# Mutating an antibody Fv against an MbtH domain protein

The target is a bacterial MbtH domain protein: MNNPFDNESGEFVVLINDEGQHSLWPTFRETPKGWRIAFGEGGRSRAECLGYIEQAWTDIRPLSLRA

The starting Fv, with VH and VL each numbered sequentially, is: VH: QVQLVQSGAEVKKPGSSVKVSCKASGGIFSDLDISWVRQAPGQGLEWMGGIILELDVSNYAQKFQGRVTITADESTSTAYMELSSLRSEDTAVYYCARLPGIDIDDPIDVWGQGTTVTVSS VL: QSVLTQPPSVSEAPRQRVTISCSGSSSNIGKYIFNWYQQLPGKAPKLLIYYNNKRASGVSDRFSGSKSGTSASLAISGLQSEDEADYYCAALDLITSRWVFGGGTQLTVL

The two are predicted to dock like this:
């Protein structure tokens, strides 16, 4: 397997930025600047992380635009 | 300053394969994520896939899964894209590029000069 | 794979303002960060806007980007003849780490 974002057996976190956007992120890759861990510190399954995103990120508008 | 230099133009027959090279210089090769983007004559840009060089891990657009292979050779600082089972619709200019991603401090935009691949019977 | 829709062409008079839209077709869990590229004839694309609204180095402040949900917009003010080009949005899907390009918009300055 060579695509870490499609690896069902991999370990992931969920990242969040200051606009409330969420991203799936493999644990072996350095956290990008502007993002912090919102869920799964230490690593969780892809399915757990996607489930978190589906429930947590229900309004995709950037927070700065929600007056 | 990172530069990407690609291999020369290719003329291919349908059913064959093409392998385009992309040599990086002026930076640390393993720190790059290299993408491959093609453009058919008179058409738009189309992302084919990319490689995370630090990990030697490739990611492909769904359309190209099974026909494209993206690899790298760290010893020569060169990334490769191989497209198999060529058809006339694959006639295009093929670019390698570094596309800025989700890192807010990463504005690096580098494109190779492009490689023209012509598929004709 | 998601489709990004751009108008095929836009035109506007010199010194005026034009907006080029880029709309995603899906609102599933696929979420986007947008870049914008300018392509002059016979040239490789050049980055204008990255990370939704940040201007690349050396890009005039006449260019600005914005994002709303799965959609993005590029605005060009003070139009000049040198702005005639093709413009592409590109979206990075935050879940799959895959890019998709819009179909491109040909800008004509009348």
């Amino acid at each position: 397997m060579n695509n870490p974002f499609d690896n069902e057996s991999g370990e992931f976190v969920v990242l969040i930025n200051d606009e409330g956007q969420h991203s799936l992120w493999p644990t072996f890759r350095e956290t990008p600047k502007g993002w912090r861990i919102a869920f799964g510190e230490g690593g969780r399954s892809r399915a757990e992380c996607l489930g978190y995103i589906e429930q947590a990120w229900t309004d995709i508008r950037p927070l700065s635009l929600r007056a | 300053q990172v530069q990407l230099v690609q291999s020369g133009a290719e003329v291919k027959k349908p059913g064959s394969s093409v392998k385009v090279s992309c040599k990086a210089s002026g930076g640390i090769f393993s720190d790059l994520d290299i993408s491959w983007v093609r453009q058919a004559p008179g058409q738009g840009l189309e992302w084919m896939g990319g490689i995370i060089l630090e990990l030697d891990v490739s990611n492909y657009a769904q359309k190209f899964q099974g026909r494209v292979t993206i690899t790298a050779d760290e010893s020569t600082s060169t990334a490769y894209m191989e497209l198999s089972s060529l058809r006339s619709e694959d006639t295009a200019v093929y670019y390698c590029a570094r596309l800025p991603g989700i890192d807010i401090d990463d504005p690096i935009d580098v494109w190779g000069q492009g490689t023209t691949v012509t598929v004709s019977s | 794979q998601s489709v990004l829709t751009q108008p095929p062409s836009v035109s506007e008079a010199p010194r005026q303002r034009v907006t080029i839209s880029c709309s995603g077709s899906s609102s599933n869990i696929g979420k986007y960060i947008f870049n914008w590229y300018q392509q002059l004839p016979g040239k490789a694309p050049k980055l204008l806007i990255y990370y939704n609204n940040k201007r690349a180095s050396g890009v005039s402040d006449r260019f600005s980007g914005s994002k709303s949900g799965t959609s993005a917009s590029l605005a060009i003010s003070g139009l000049q003849s040198e702005d005639e080009a093709d413009y592409y949005c590109a979206a990075l899907d935050l879940i799959t780490s895959r890019w998709v390009f819009g179909g491109g918009t040909q800008l004509t300055v009348l």

Every structure here, and every gain, loss or lack of effect, is a computational estimate rather than a measurement.

Trial 1. The starting Fv, the first template, receives VH Asp105Glu and VL Leu94Pro. VH Asp105 rests against target Lys33. VL Leu94, in CDR-L3, packs against target Gln21, Ser23, Trp35 and Trp57, and its backbone hydrogen-bonds to Ser23 and Leu24. The variant ranks far lower, with no reliable bound structure. Proline lacks an amide hydrogen and restricts the backbone, so it may disturb this pairing with the target's strand, although the glutamate could also contribute.

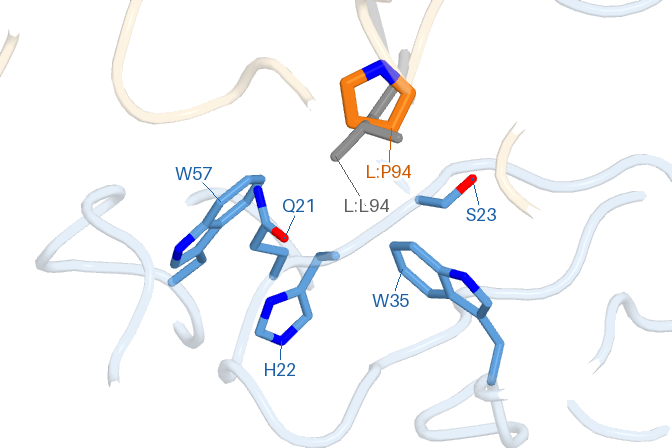
VL Leu94Pro is shown with the old side chain in gray, the new one in orange, and target Gln21, His22, Ser23, Trp35 and Trp57 in blue. Here and below, any dashes link polar atoms that lie close in one sampled model; the text counts only contacts that most of the models share.

Trial 2. VH Asp33Ser alters a residue salt-bridged to target Arg29, and VL Tyr32Arg alters one whose backbone hydrogen-bonds to target Gln21. The pair is predicted to impair binding severely, and no trustworthy complex emerges. Serine cannot balance the charge of Arg29, a plausible cost that cannot be separated from the VL mutation.

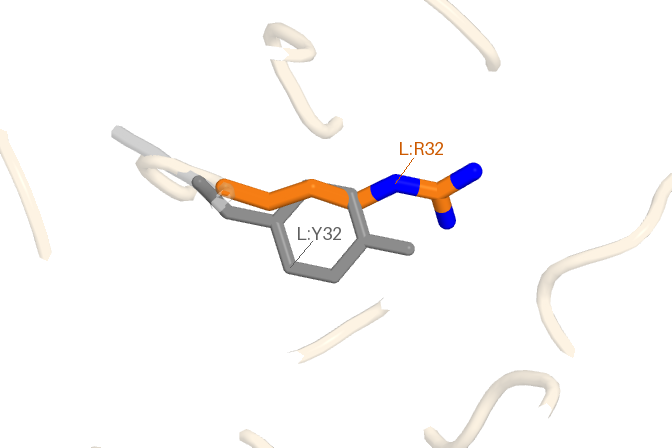
VL Tyr32Arg is shown, with no target residue near enough to be drawn.

Trial 3. The mutations are VL Tyr32Phe, Leu94Val and Ile95Thr. Next to VL Leu94 and its strand contacts, VL Ile95 lies against target Leu24 and Leu50, while VL Tyr32 bonds to Gln21. This design comes out far behind in the prediction, its placement uncertain. A shorter valine and a polar threonine probably cover this largely hydrophobic surface less well.

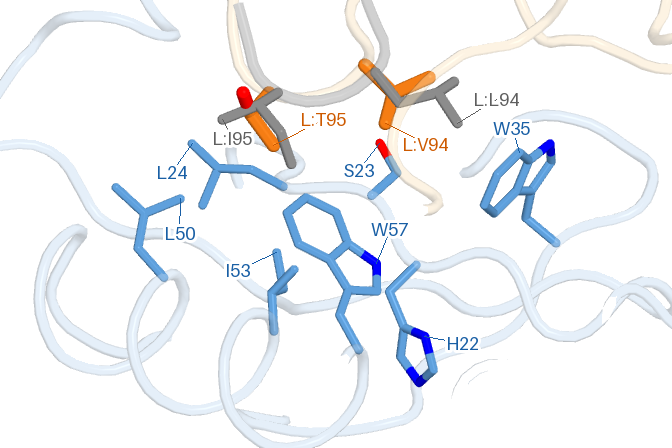
VL Leu94Val and Ile95Thr appear with target Ser23, Leu24, Trp35, Leu50 and Trp57.

Trial 4. VH Asp105Ala, at target Lys33, joins VL Ser97Asp and Arg98Asn. VL Ser97 touches target Phe5, and VL Arg98 forms a salt bridge with target Asp6. The design ranks much lower and has no dependable pose. Removing the arginine while adding a carboxylate beside it may make the loop too negative for a surface bearing Asp6.

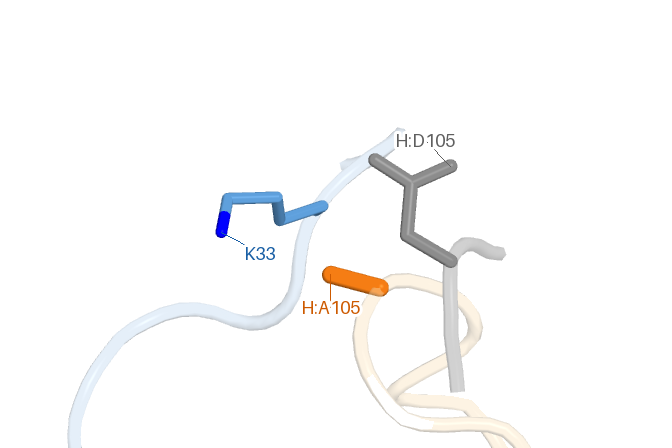
VH Asp105Ala is overlaid on the template's pose beside target Lys33.

Trial 5. VL Tyr51Leu replaces a CDR-L2 residue hydrogen-bonded to target Trp35, and VL Ser97Tyr replaces the serine at target Phe5. Together they are predicted to improve binding, and the variant becomes the template. VL Leu51 makes no lasting contact, whereas VL Tyr97 packs against both Phe5 and Trp25. The added aromatic packing likely outweighs the lost hydrogen bond, though neither mutation is tested alone.

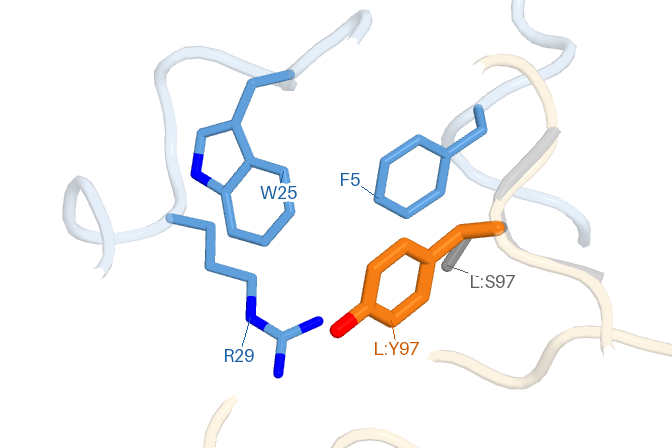
VL Ser97Tyr is shown among target Phe5, Trp25 and Arg29.

Trial 6. VH Asn59Arg and Ile102Val are combined with VL Tyr97Trp. VH Asn59 hydrogen-bonds to target Asn3, VH Ile102 in CDR-H3 lies against target Trp25, Pro32 and Trp35, and VL Tyr97 meets Phe5 and Trp25. The result ranks far lower. VL Trp97 keeps both aromatic partners, but VH Arg59 touches Asn3 without the hydrogen bond, and VH Val102 no longer reaches Trp25. Either loss could matter.

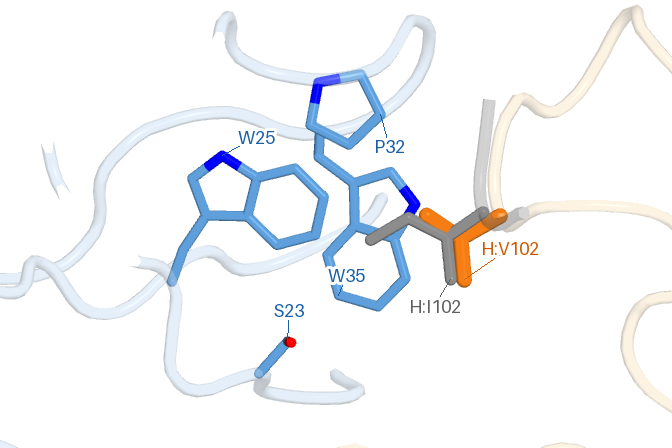
VH Ile102Val appears with target Ser23, Trp25, Pro32 and Trp35.

Trial 7. VH Leu55Val changes the CDR-H2 residue against target Phe28, and VL Leu94Gly changes the one against target Gln21, Ser23, Trp35 and Trp57. The prediction puts the variant far behind. VH Val55 still touches Phe28. VL Gly94 retains the backbone hydrogen bonds but none of the packing, which suggests that those bonds need the support of a side chain filling the adjacent space.

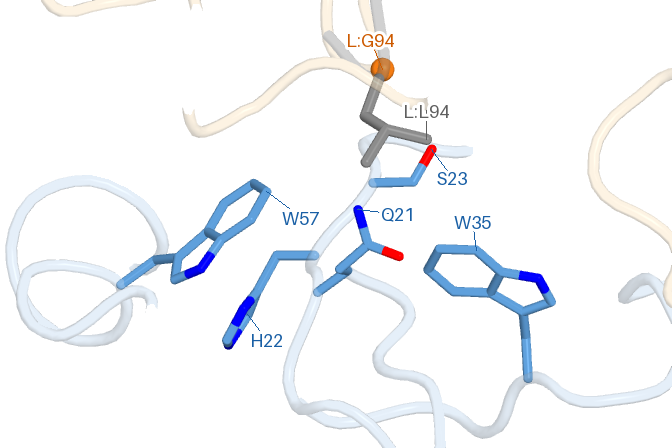
VL Leu94Gly is drawn with target Gln21, His22, Ser23, Trp35 and Trp57.

Trial 8. The mutations are VH Ser58Thr, VH Ile102Met and VL Gly30Met. VH Ser58 only grazes target Asn2 and Asn3, VH Ile102 sits against Trp25, Pro32 and Trp35, and VL Gly30 skims Gln21, Trp57 and Ile60. The variant ranks higher and is the new template. VH Thr58 remains peripheral, and VH Met102 keeps the isoleucine's contacts. VL Met30 now packs against Gln21, Trp57 and Pro62 and bonds to Gln21 through its backbone, while VL Tyr97 gains Arg29. The newly covered surface in front of CDR-L1 is a likely, but not isolated, source of the gain.

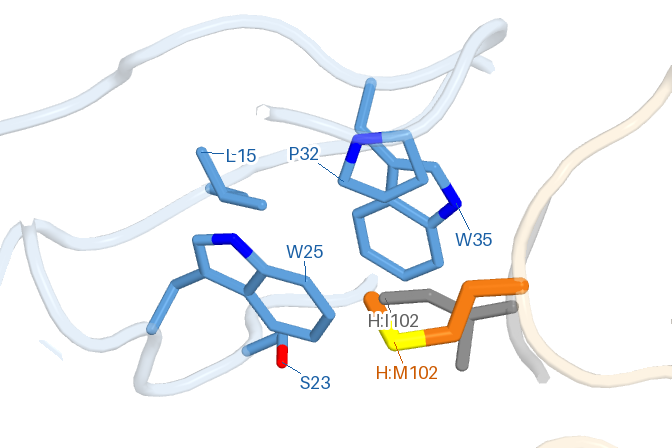
VH Ile102Met is shown with target Leu15, Ser23, Trp25, Pro32 and Trp35.

Trial 9. VL Leu94Lys and Tyr97Arg put positive charges in CDR-L3. The leucine packs against target Gln21, Ser23 and Trp35, and the tyrosine against Phe5, Trp25 and Arg29, to which it also hydrogen-bonds. Predicted binding is greatly impaired, with no credible complex. Burying the lysine is probably costly, and the arginine may be repelled by Arg29.

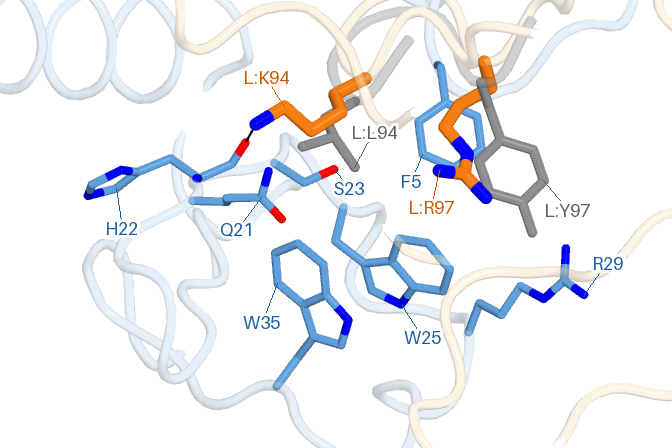
VL Leu94Lys and Tyr97Arg appear with target Phe5, Ser23, Trp25, Arg29 and Trp35.

Trial 10. VL Ser27Tyr alters a residue with no persistent contact, and VL Ile95Phe alters one against target Leu24, Leu50 and Ile53. The design ranks lower. VL Tyr27 stays unengaged, while VL Phe95 adds Trp57 and a backbone hydrogen bond to Arg46, and VH Ile52 gains Phe5. However, VL Asn52 loses its hydrogen bond to target Glu19, and VL Tyr97 its packing on Arg29. The larger ring may gain local contact at the expense of the fit elsewhere.

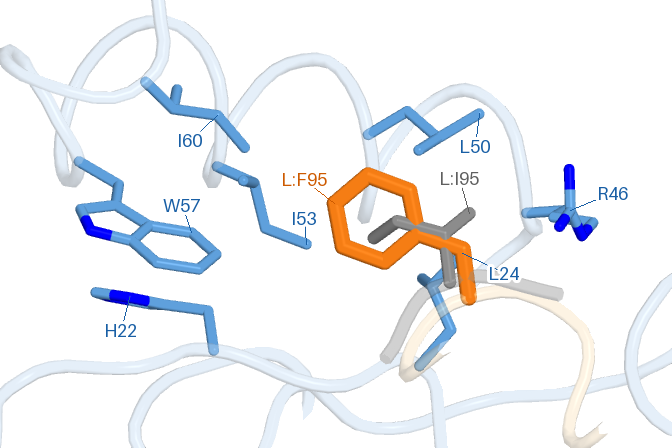
VL Ile95Phe is drawn with target Leu24, Arg46, Leu50, Ile53 and Trp57.

Trial 11. VH Asp103Leu accompanies VL Met30Gly and Leu94Pro. VH Asp103 touches target Pro32 and Lys33 and hydrogen-bonds to the Lys33 backbone. VL Met30 covers Gln21, Trp57 and Pro62, and VL Leu94 pairs with the target's strand. The variant comes out far behind, without a reliable pose. All three mutations remove features that the template uses, so the cause may be shared.

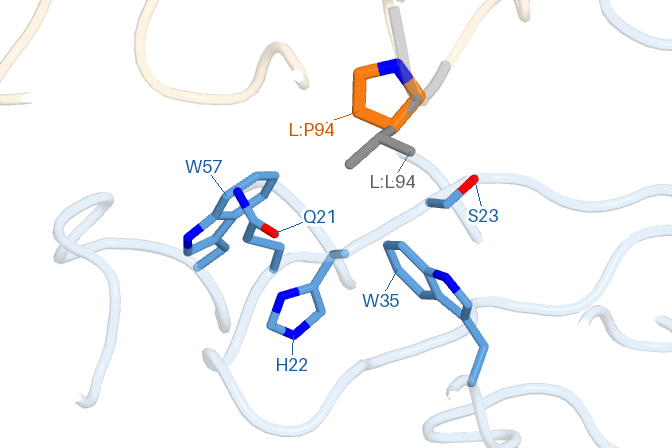
VL Leu94Pro is shown beside target Gln21, His22, Ser23, Trp35 and Trp57.

Trial 12. In CDR-H2, VH Ile52Tyr replaces a residue against target Arg29, and VH Asn59Val replaces one hydrogen-bonded to target Asn3. This pair ranks much lower. VH Tyr52 reaches Phe5 as well as Arg29, and VH Val59 touches Asn3 without bonding. The salt bridge from VH Asp33 to Arg29 disappears, and VL Tyr97 trades its packing on Arg29 for hydrogen bonds to Ser23 and the Leu24 backbone. The added ring seems to crowd the arginine's site.

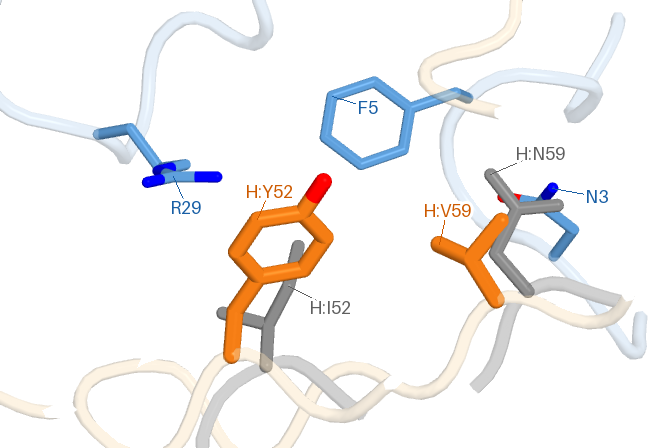
VH Asn59Val and Ile52Tyr appear with target Asn3, Phe5 and Arg29.

Trial 13. VH Asp103Ile changes the aspartate at target Pro32 and Lys33, and VL Ile29Glu changes a residue that only brushes target Gln21. A large impairment of binding is predicted. VL Glu29 has no stable contact, VH Ile103 scarcely meets the target, and neighbouring VH Ile104 loses its packing and backbone hydrogen bond with Lys33. The aspartate may help hold CDR-H3 against this loop, although the new VL charge could also unsettle CDR-L1.

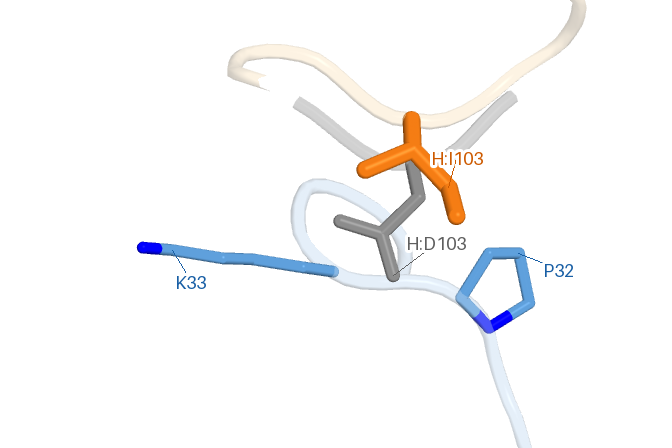
VH Asp103Ile is drawn with target Pro32 and Lys33.

Trial 14. VH Val57Tyr enlarges the residue at target Pro4, and VL Asn52Thr replaces one hydrogen-bonded to target Glu19 and Gln21. The variant ranks far lower. The Fv shifts on the target, with VH Tyr57 touching Met1, Pro4 and Phe28, and VL Thr52 touching Pro62. VL Lys31 and Asn53 find new contacts, but VH Asp103 and Asp105 leave Lys33, and VL Tyr32 loses its bond to Gln21. The new contacts apparently do not repay those displaced.

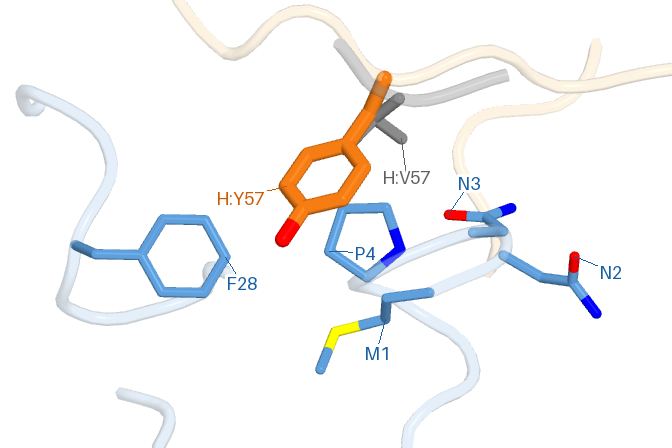
VH Val57Tyr is shown with target Met1, Asn2, Asn3, Pro4 and Phe28.

Trial 15. VH Asn59Gly and VL Asn52Lys replace asparagines hydrogen-bonded to the target, the first at Asn3 and the second at Glu19 and Gln21. With them comes VL Leu94Phe, at the leucine against Gln21, Ser23 and Trp35. The prediction leaves this design far behind and cannot place it with confidence. The ring may be too bulky for the leucine's space, though losing the asparagines could be enough.

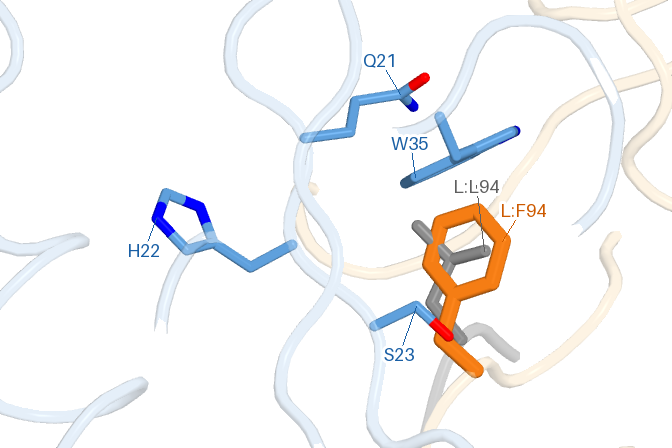
VL Leu94Phe appears with target Gln21, His22, Ser23 and Trp35.

Trial 16. VH Leu53Pro and VL Leu51Tyr alter residues that have no lasting contact with the target. They are predicted to improve binding, and the variant becomes the template. The restored VL Tyr51 hydrogen-bonds to target Asn17 and Trp35, which leucine's side chain cannot do. VH Pro53 makes no contact itself but may reshape CDR-H2: VH Asp56 and Thr58 now pair with the backbone of target Met1, VH Val57 gains Phe28, and VH Asn59 releases Asn3. Either mutation could account for the gain.

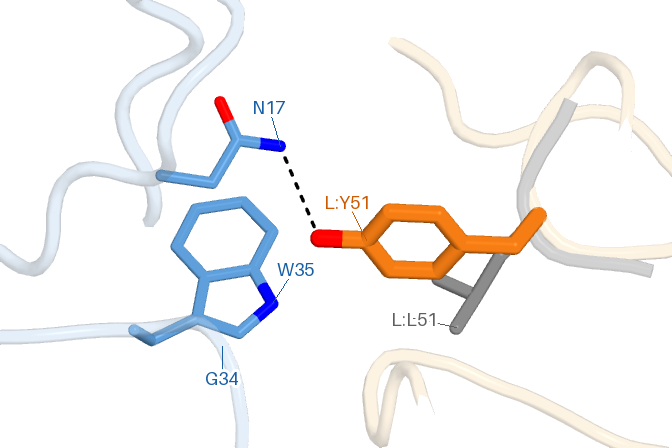
VL Leu51Tyr is drawn with target Asn17, Gly34 and Trp35.

Trial 17. VL Leu94Ile exchanges the leucine at target Gln21, Ser23 and Trp35 for its isomer, and VL Arg98Phe replaces the salt-bridge partner of target Asp6. The design ranks far lower. VL Ile94 keeps only the Gln21 packing and the bond to Ser23, and VL Phe98 merely grazes Asn3. CDR-H2 gives up its newly gained contacts with Met1 and Phe28 as VH Asn59 returns to Asn3. Branching close to the backbone probably fits position 94 poorly, compounding the lost charge pair.

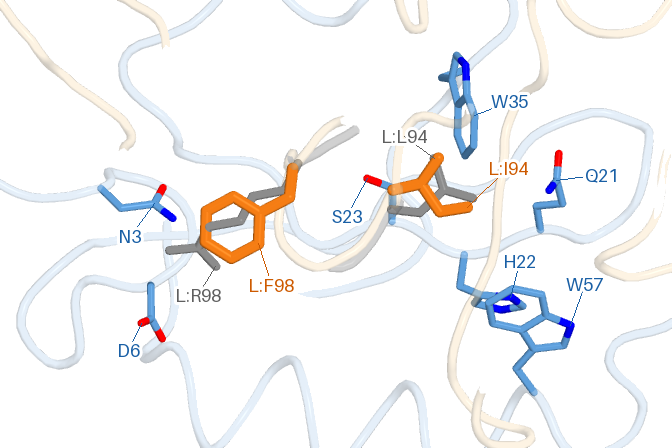
VL Leu94Ile and Arg98Phe appear with target Asn3, Asp6, Gln21, Ser23 and Trp35.

Trial 18. The mutations are VH Asp56Tyr, Asp103Ala and Asp105Tyr. The first aspartate pairs through its backbone with target Met1, and the others lie against target Lys33. The variant comes out far behind in the prediction, with no dependable complex. Neither aspartate forms a salt bridge to Lys33 in the template, but their negative charge may still suit its surroundings.

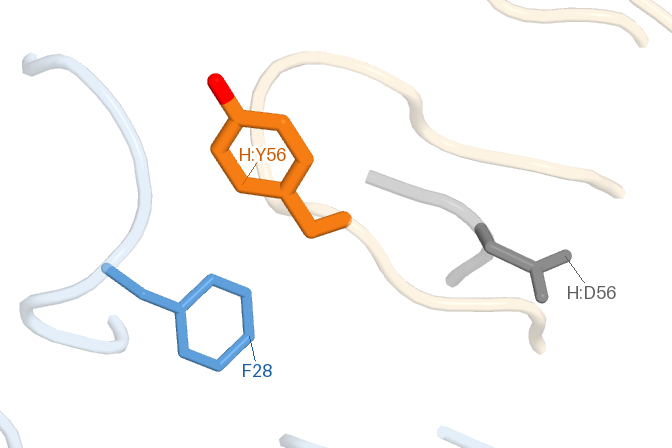
VH Asp56Tyr is overlaid on the template's pose near target Phe28.

The best design overall is the template from trial 16, which ranks far higher than the starting Fv and has a confidently modelled interface. It carries VH Leu53Pro, Ser58Thr and Ile102Met with VL Gly30Met and Ser97Tyr: VH: QVQLVQSGAEVKKPGSSVKVSCKASGGIFSDLDISWVRQAPGQGLEWMGGIIPELDVTNYAQKFQGRVTITADESTSTAYMELSSLRSEDTAVYYCARLPGMDIDDPIDVWGQGTTVTVSS VL: QSVLTQPPSVSEAPRQRVTISCSGSSSNIMKYIFNWYQQLPGKAPKLLIYYNNKRASGVSDRFSGSKSGTSASLAISGLQSEDEADYYCAALDLITYRWVFGGGTQLTVL

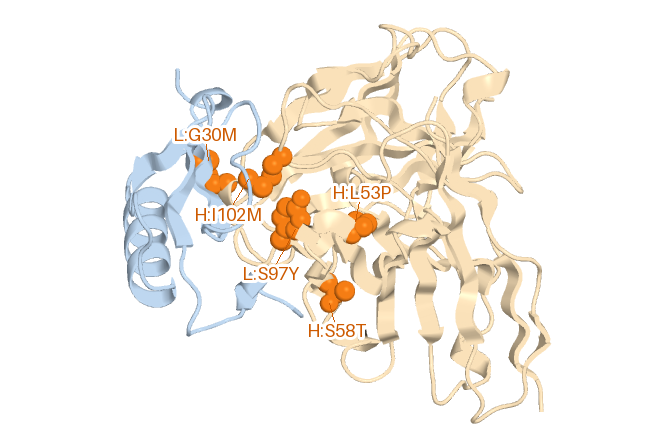
The final complex is shown with the target in pale blue, the Fv in pale orange, and side chains that differ from the start as orange spheres.

Because the mutations are always tested in groups, the preferences at single positions are inferences. The predictions favor a CDR-L3 that pairs its backbone with target Ser23 and Leu24. They favor leucine at VL 94 against Trp35, isoleucine at VL 95 against Leu24 and the helix bearing Leu50 and Ile53, and tyrosine at VL 97 among Phe5, Trp25 and Arg29. Methionine suits VL 30, over target Trp57 and Pro62, and VH 102, which should be long enough to reach Trp25 as well as Pro32 and Trp35.

Around this core, the predictions favor salt bridges from VH Asp33 to target Arg29 and from VL Arg98 to target Asp6, along with aspartates at VH 103 and 105 near Lys33. Hydrogen-bonding side chains suit VL 51 and 52, facing target Asn17, Gln21 and Trp35, and the best design has proline at VH 53, with CDR-H2 lying along the target's N terminus. They argue against replacing VL Leu94, since every variant that does so ranks far lower. They also disfavor charge at VL 97, removal of the charge pairs, and aromatic rings at VH 52, VH 57 or VL 95, where local gains come with lost contacts elsewhere.